# Minibinder interface review: a DUF1828 domain-containing protein

A histidine on a loop marks this site on a DUF1828 domain-containing protein from Acidobacteriota. Around it lie a nonpolar stretch of strand and a helical surface that mixes hydrophobic and charged side chains.

Target sequence: MSYLVTPFEVTSKALPGPVRVRFVHLFPGIATRHSDTMDCVFLADGRRVIVAISCSDLTRLREREHRPLSDQQLADLAALLLRRTLEQGNDPTQSELFLGGDQLIALARELRYL

Starting binder, 93 residues: SDVSEEEIKEIKKLLKKQLKLLKKLYKKKDEKYIKKFVKYARKLRDIVGPELVDVEAIEERLEEGKLDGIRIQLEWLVRKYGLDIDVDKIINN

Predicted starting complex, target first:
Amino acid sequence: MSYLVTPFEVTSKALPGPVRVRFVHLFPGIATRHSDTMDCVFLADGRRVIVAISCSDLTRLREREHRPLSDQQLADLAALLLRRTLEQGNDPTQSELFLGGDQLIALARELRYL
Amino acid sequence: SDVSEEEIKEIKKLLKKQLKLLKKLYKKKDEKYIKKFVKYARKLRDIVGPELVDVEAIEERLEEGKLDGIRIQLEWLVRKYGLDIDVDKIINN
């Protein structure tokens, strides 16, 4: 329940300067936002960012792999998506970043979790 | 956490009942099971607090047949309280 992701910086040509990212928590979205997601919350230069991971796709993946992804693995996947969003110069604070479907599987394979 | 040993035993009992009902609801949407699930969710809310269990959101999902967010939340509660519950065994047996 402590810090699942070590703080990190994002730099790219699309950014005016480094963006510092800090992990806040991983929490079920149904309890806070009435959303069927697991929410991984970060601060990006002090601004709140939600990476929302689809509960239905997590359940489907569990059925296929016969094991759930761990909280650590979920947080790592969320951090990767956030890093890439920031590297592209996109503002992740306007709405949640959604992680599901084929993208969830692709990132999980990239991190060797599948 | 601030819950007593007796409250942890009750949480475990309620979560097991909710998971068993969830298994049945995965097979067939049934208003009797929904009503029982909501009853247990209210009791759980009264122990752990409305910030951890939103009964209105749960009832809405049950009536819509959307169970996965509820399952993930119950699994999270099992981990939060360190309960010795095998969720996959209950759901899949």

All structures and binding changes described here are computed, and none has been checked by measurement.

The binder meets target His34 and Asp36 with helix 3 and the loop before it. Its helix 4 lies across target Phe27, Pro28, Met38, Cys55 and Arg62. Each mutant is made from the best design so far and compared with it, and all mutations are in the binder.

## Helix 3 and the target's histidine loop

R61F, in helix 3, is predicted to strengthen binding greatly and is carried forward. Binder Arg61 lies against target Ile30, His34 and Asp36, with a hydrogen bond to the His34 backbone and a salt bridge to Asp36. Phe61 gives up those polar bonds but touches the same residues plus target Ser35, while binder Glu60 gains a hydrogen bond to His34. A flat ring seems to suit this surface better than a flexible, charged chain.

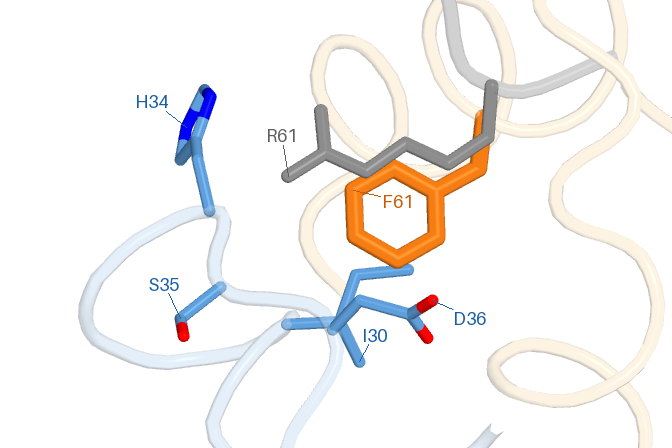
R61F, with the old side chain in gray, the new one in orange, and target Ile30, His34, Ser35 and Asp36 in blue. Here and below, any dashes link polar atoms that lie close in one sampled model; the text goes by what most predictions agree on, which may be fewer bonds.

With A57M, one helical turn away, predicted affinity is much lower. Binder Ala57 rests against target His34, and the mutant cannot be placed reliably on the target. There may be too little room for methionine.

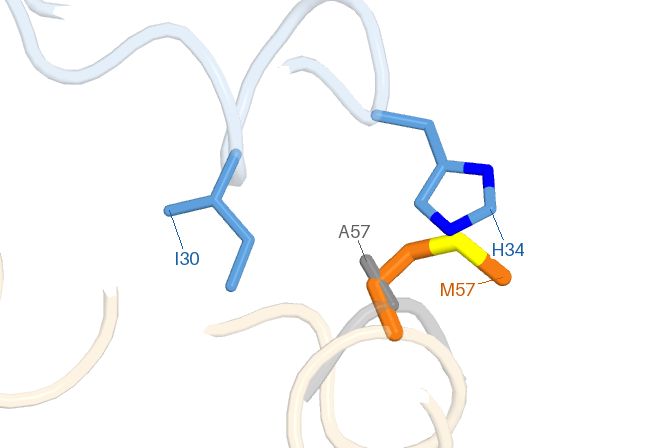
A57M beside target Ile30 and His34.

## Around target Phe27, Pro28 and Ile30

L52E/W76F is computed to be favorable, and both mutations are kept. In the binder's loop, Leu52 lies against target Phe27, whereas Glu52 only grazes Phe27 and Ala31. In helix 4, Phe76 retains the tryptophan's contacts with target Phe27 and Pro28 and also reaches Met1. Binder Asp54 gains contact with target Ala31. Neither mutation can be given the credit alone.

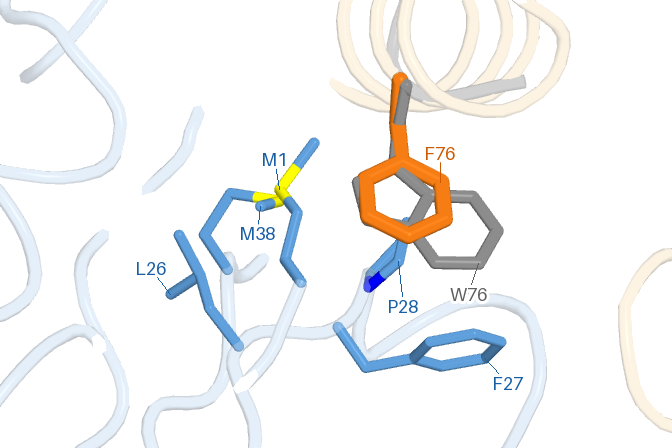
W76F among target Met1, Leu26, Phe27, Pro28 and Met38.

F61L/Q73I is predicted to weaken binding sharply. It removes the ring from the target's histidine loop and puts a branched side chain where binder Gln73 meets target Pro28 and Ile30. No dependable model of the complex results, and either change could be responsible.

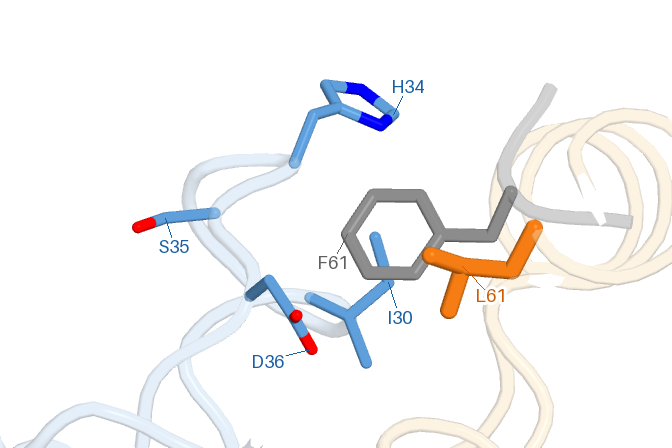
F61L with target Ile30, His34, Ser35 and Asp36.

For E51F, in the binder's loop, predicted affinity is lower. Glutamate and phenylalanine both merely brush target Phe27 and Ala31, so the ring finds little to cover. The contacts do not explain the loss.

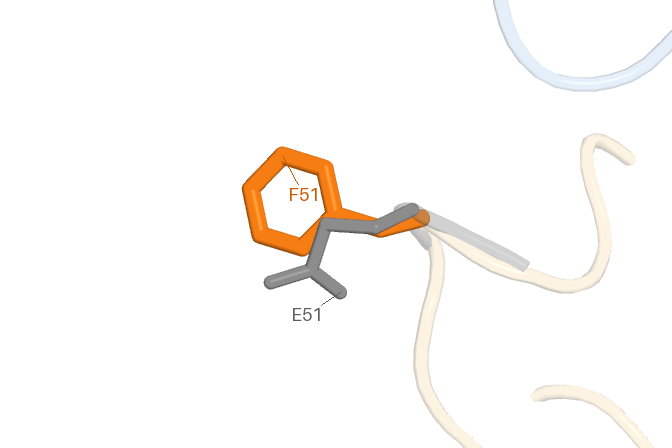
E51F, with no target residue near enough to be drawn.

F61I/R79M is computed to be strongly unfavorable. It replaces the ring facing target His34 and removes the helix 4 charge that pairs with target Asp71. Both losses are plausible causes, but the mutant's placement is too uncertain to describe new contacts.

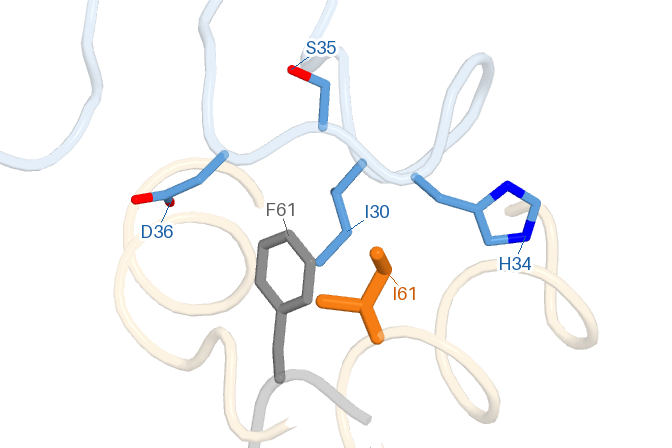
F61I with target Ile30, His34, Ser35 and Asp36.

## The edges of the interface

D88E, in helix 5, leaves predicted affinity about the same and is not kept. Binder Asp88 forms a salt bridge with target Arg62, while Glu88 makes no lasting contact with the target. That bridge appears to contribute little.

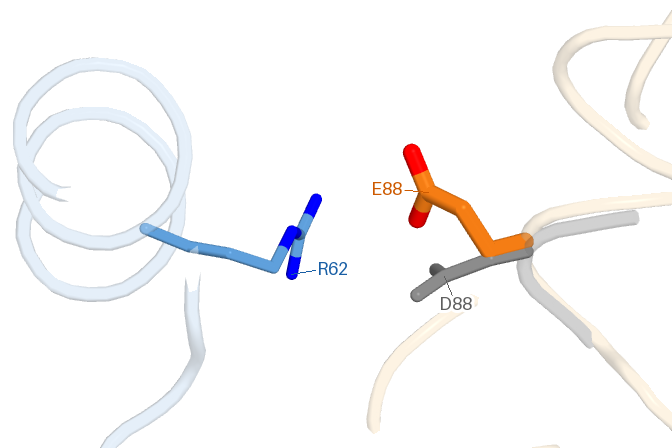
D88E near target Arg62.

E51Y is predicted to weaken binding greatly. Like the glutamate, the tyrosine only skims target Phe27 and Ala31. Elsewhere, binder Asp54 loses target Ala31 and binder Ile72 loses target Met38, while binder Lys66 and Asp68 gain contacts with target Asp36 and Ser56, respectively. This suggests a shift in how the binder sits, though it leaves open why both aromatic residues do poorly here.

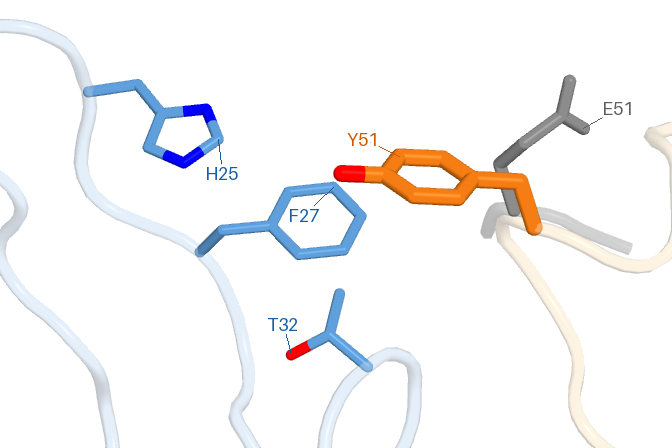
E51Y with target His25, Phe27 and Thr32.

## Helix 4 across the target's helices and strand

Predicted affinity is higher with I72Y, which joins the best design so far. Tyr72 keeps the isoleucine's contacts with target Met38, Cys55 and Leu58 and adds a hydrogen bond to Arg62. Binder Asp68 also settles against target Cys55 and Ser56. Tyrosine probably fits because its ring covers the nonpolar patch while its hydroxyl reaches the charged rim.

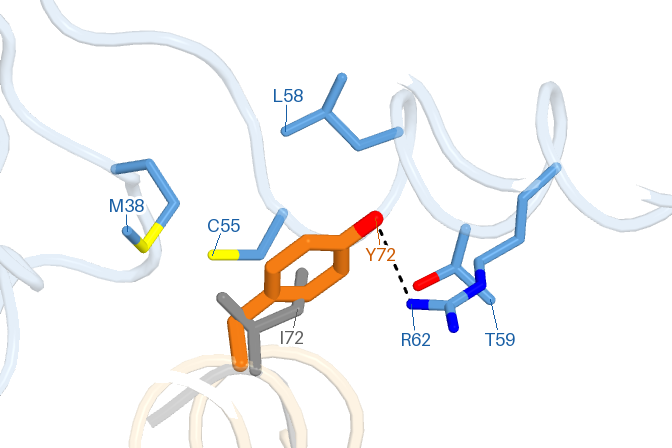
I72Y among target Met38, Cys55, Leu58, Thr59 and Arg62.

F76W, which restores the starting residue, is computed to be neutral, so Phe76 stays. Both rings lie on target Phe27 and Pro28. The tryptophan adds a hydrogen bond to the backbone of target Leu26 without evident benefit, perhaps because it only replaces a bond to water.

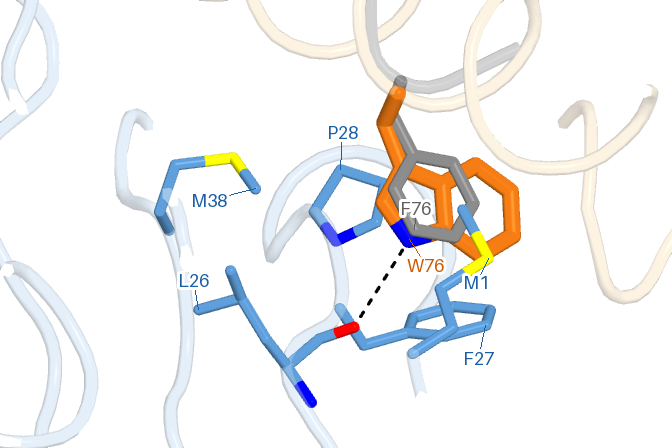
F76W with target Met1, Leu26, Phe27, Pro28 and Met38.

Y72E gives a much lower predicted affinity. Glu72 still touches target Met38, Cys55 and Leu58, but target Arg62 loses both the hydrogen bond from this position and its salt bridge with binder Asp88. Holding a carboxylate against a nonpolar patch, with no ion pair in return, is probably costly.

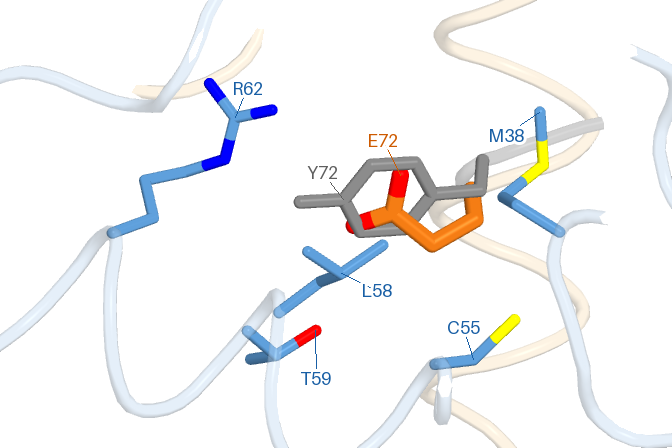
Y72E among target Met38, Cys55, Leu58, Thr59 and Arg62.

## The target surface from Phe27 to Asp36

D54N makes no appreciable difference to predicted binding and is set aside. This binder loop position keeps its hydrogen bond to target His34, while its packing moves from His34 to target Ala31. A neutral polar group apparently serves as well as the charge.

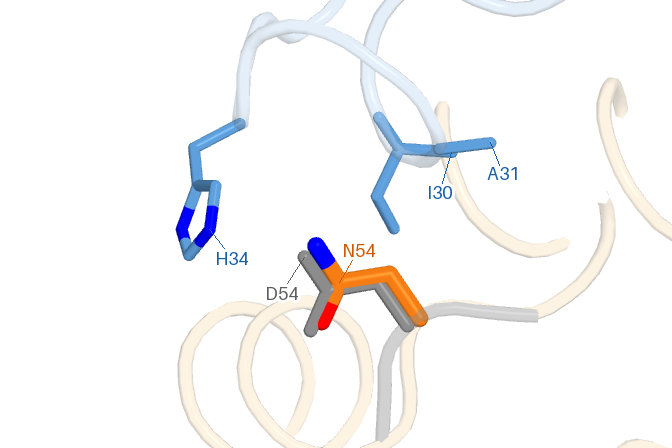
D54N beside target Ile30, Ala31 and His34.

With Q73A, in helix 4, predicted affinity is essentially unchanged, and Gln73 remains. Alanine keeps the contact with target Pro28 but no longer reaches Ile30, suggesting that the outer part of the glutamine adds little.

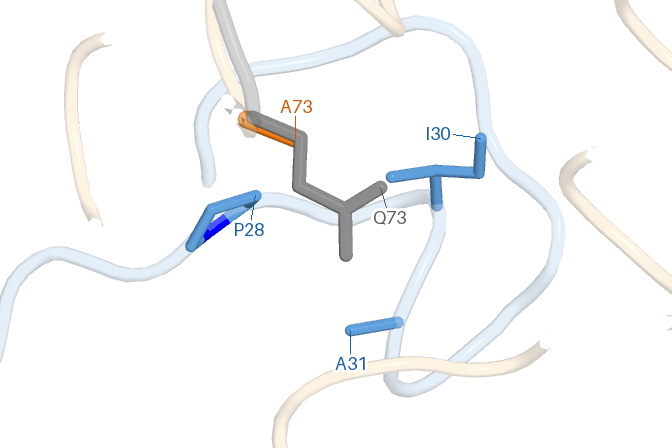
Q73A beside target Pro28, Ile30 and Ala31.

E52L/Q73A is computed to be neutral and is not adopted. Binder Leu52 regains the packing against target Phe27 that glutamate hardly makes, and binder Ala73 again touches only target Pro28. Since Q73A alone changes little, position 52 seems to accept either residue. Reversing either half of L52E/W76F thus appears neutral in this background, leaving that pair's earlier gain unexplained.

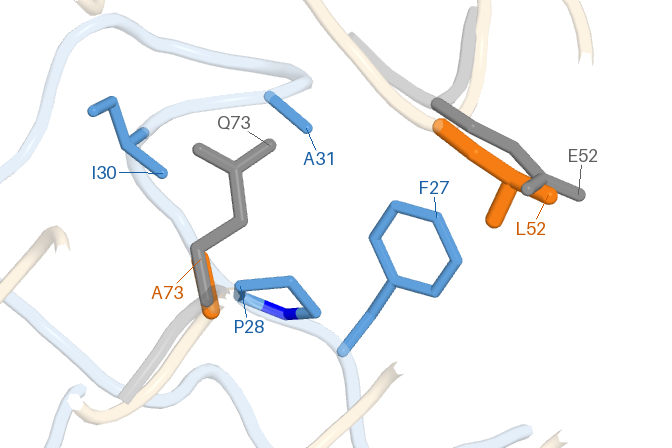
E52L/Q73A with target Phe27, Pro28, Ile30 and Ala31.

F61W is predicted to weaken binding by a wide margin. Tryptophan touches target Ile30, His34, Ser35 and Asp36 just as phenylalanine does, but binder Glu60 loses its hydrogen bond to His34. The larger, fused ring may disturb the fit against the loop.

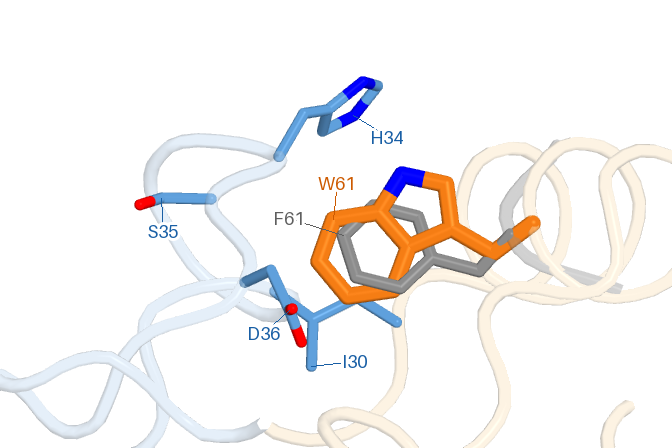
F61W against target Ile30, His34, Ser35 and Asp36.

Predicted affinity holds steady with E60S, in helix 3, which is not carried forward. Serine loses the glutamate's hydrogen bond to target His34 and finds no stable contact in its place. Loss of that bond alone is therefore unlikely to explain the F61W result.

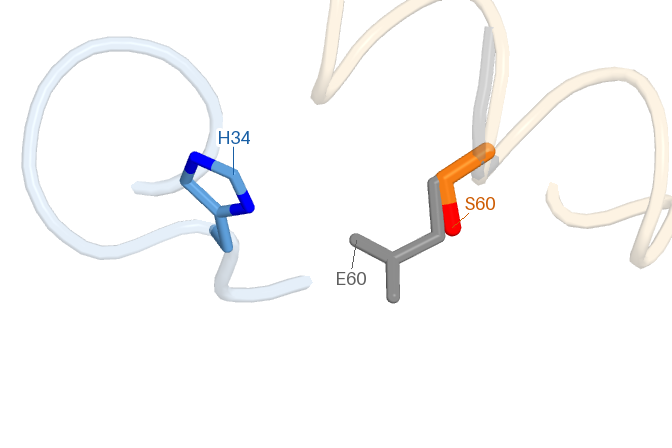
E60S near target His34.

E52I/G69W is computed to be highly unfavorable. Before the change, binder Glu52 is only lightly engaged, while Gly69 in helix 4 forms a backbone hydrogen bond to target Asp36. The mutant has no well-defined bound arrangement. Tryptophan may block the close approach that glycine allows, although its effect cannot be separated from that of E52I.

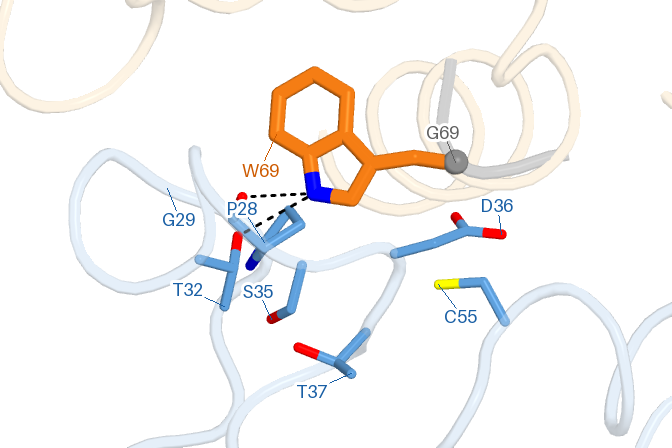
G69W among target Pro28, Gly29, Thr32, Ser35, Asp36, Thr37 and Cys55.

## Side chains facing target Arg62 and His34

For R71E/Y72F, predicted affinity is lower. Binder Glu71 turns a close approach of like charges into a salt bridge with target Arg62. Binder Phe72 touches target Met38, Cys55, Leu58 and Arg62 but lacks the tyrosine's hydrogen bond, and binder Asp88 loses its bridge to Arg62. The missing hydroxyl may matter, but neither mutation is tested alone.

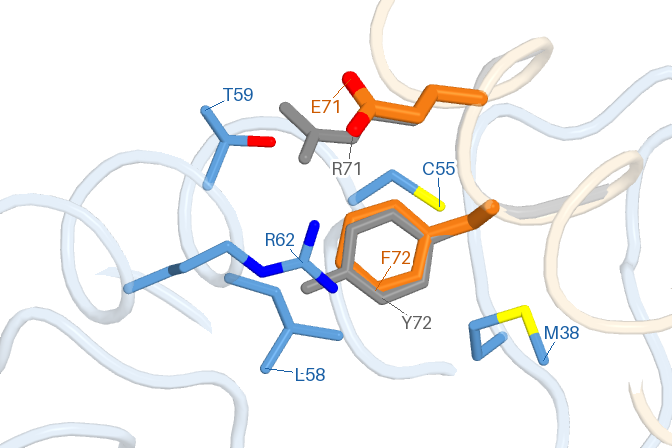
R71E/Y72F with target Met38, Cys55, Leu58, Thr59 and Arg62.

F61H is predicted to leave binding about the same, and Phe61 is retained. Binder His61 still lies against target Ile30, Ser35 and Asp36, and it trades packing on target His34 for a hydrogen bond to that residue's backbone. Ring size and flatness seem to count for more here than hydrophobicity.

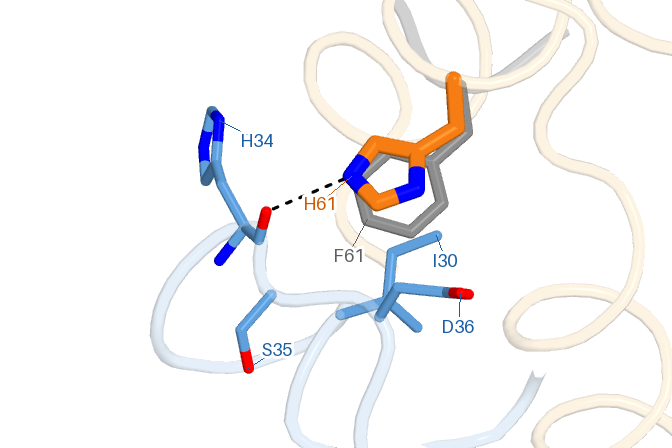
F61H against target Ile30, His34, Ser35 and Asp36.

## The interface as a whole

The best design overall carries L52E/R61F/I72Y/W76F. Its predicted affinity is much higher than that of the starting binder, and its interface is modelled with confidence.

Final sequence: SDVSEEEIKEIKKLLKKQLKLLKKLYKKKDEKYIKKFVKYARKLRDIVGPEEVDVEAIEEFLEEGKLDGIRYQLEFLVRKYGLDIDVDKIINN

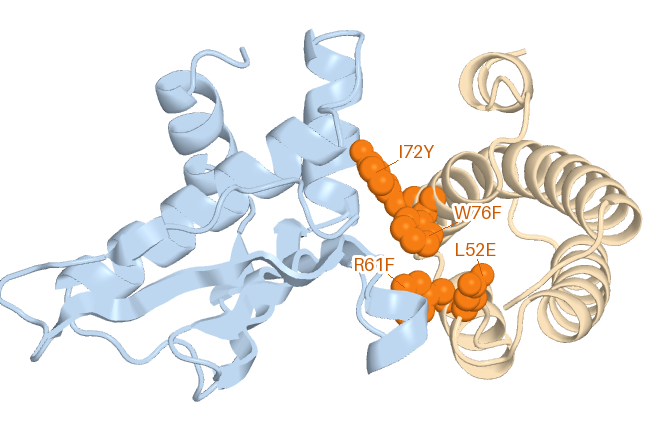
The whole final complex, with the target in pale blue, the binder in pale orange and the side chains that differ from the start as orange spheres.

The predictions favor a binder built around aromatic residues at positions 61 and 72. Position 61 does best with a single flat ring, phenylalanine or histidine, against target Ile30 and the His34 loop. Position 72 does best with tyrosine, which covers target Met38, Cys55 and Leu58 while bonding to Arg62. At binder position 76, either phenylalanine or tryptophan serves against target Phe27 and Pro28. Binder positions 54, 60, 73 and 88 tolerate the single mutations tried.

The predictions argue against arginine or tryptophan at binder position 61, glutamate at 72, methionine in place of the small Ala57, and aromatic residues at 51. On the less certain evidence of double mutants, they also favor keeping binder Gly69 and Arg79 and avoiding leucine or isoleucine at 61.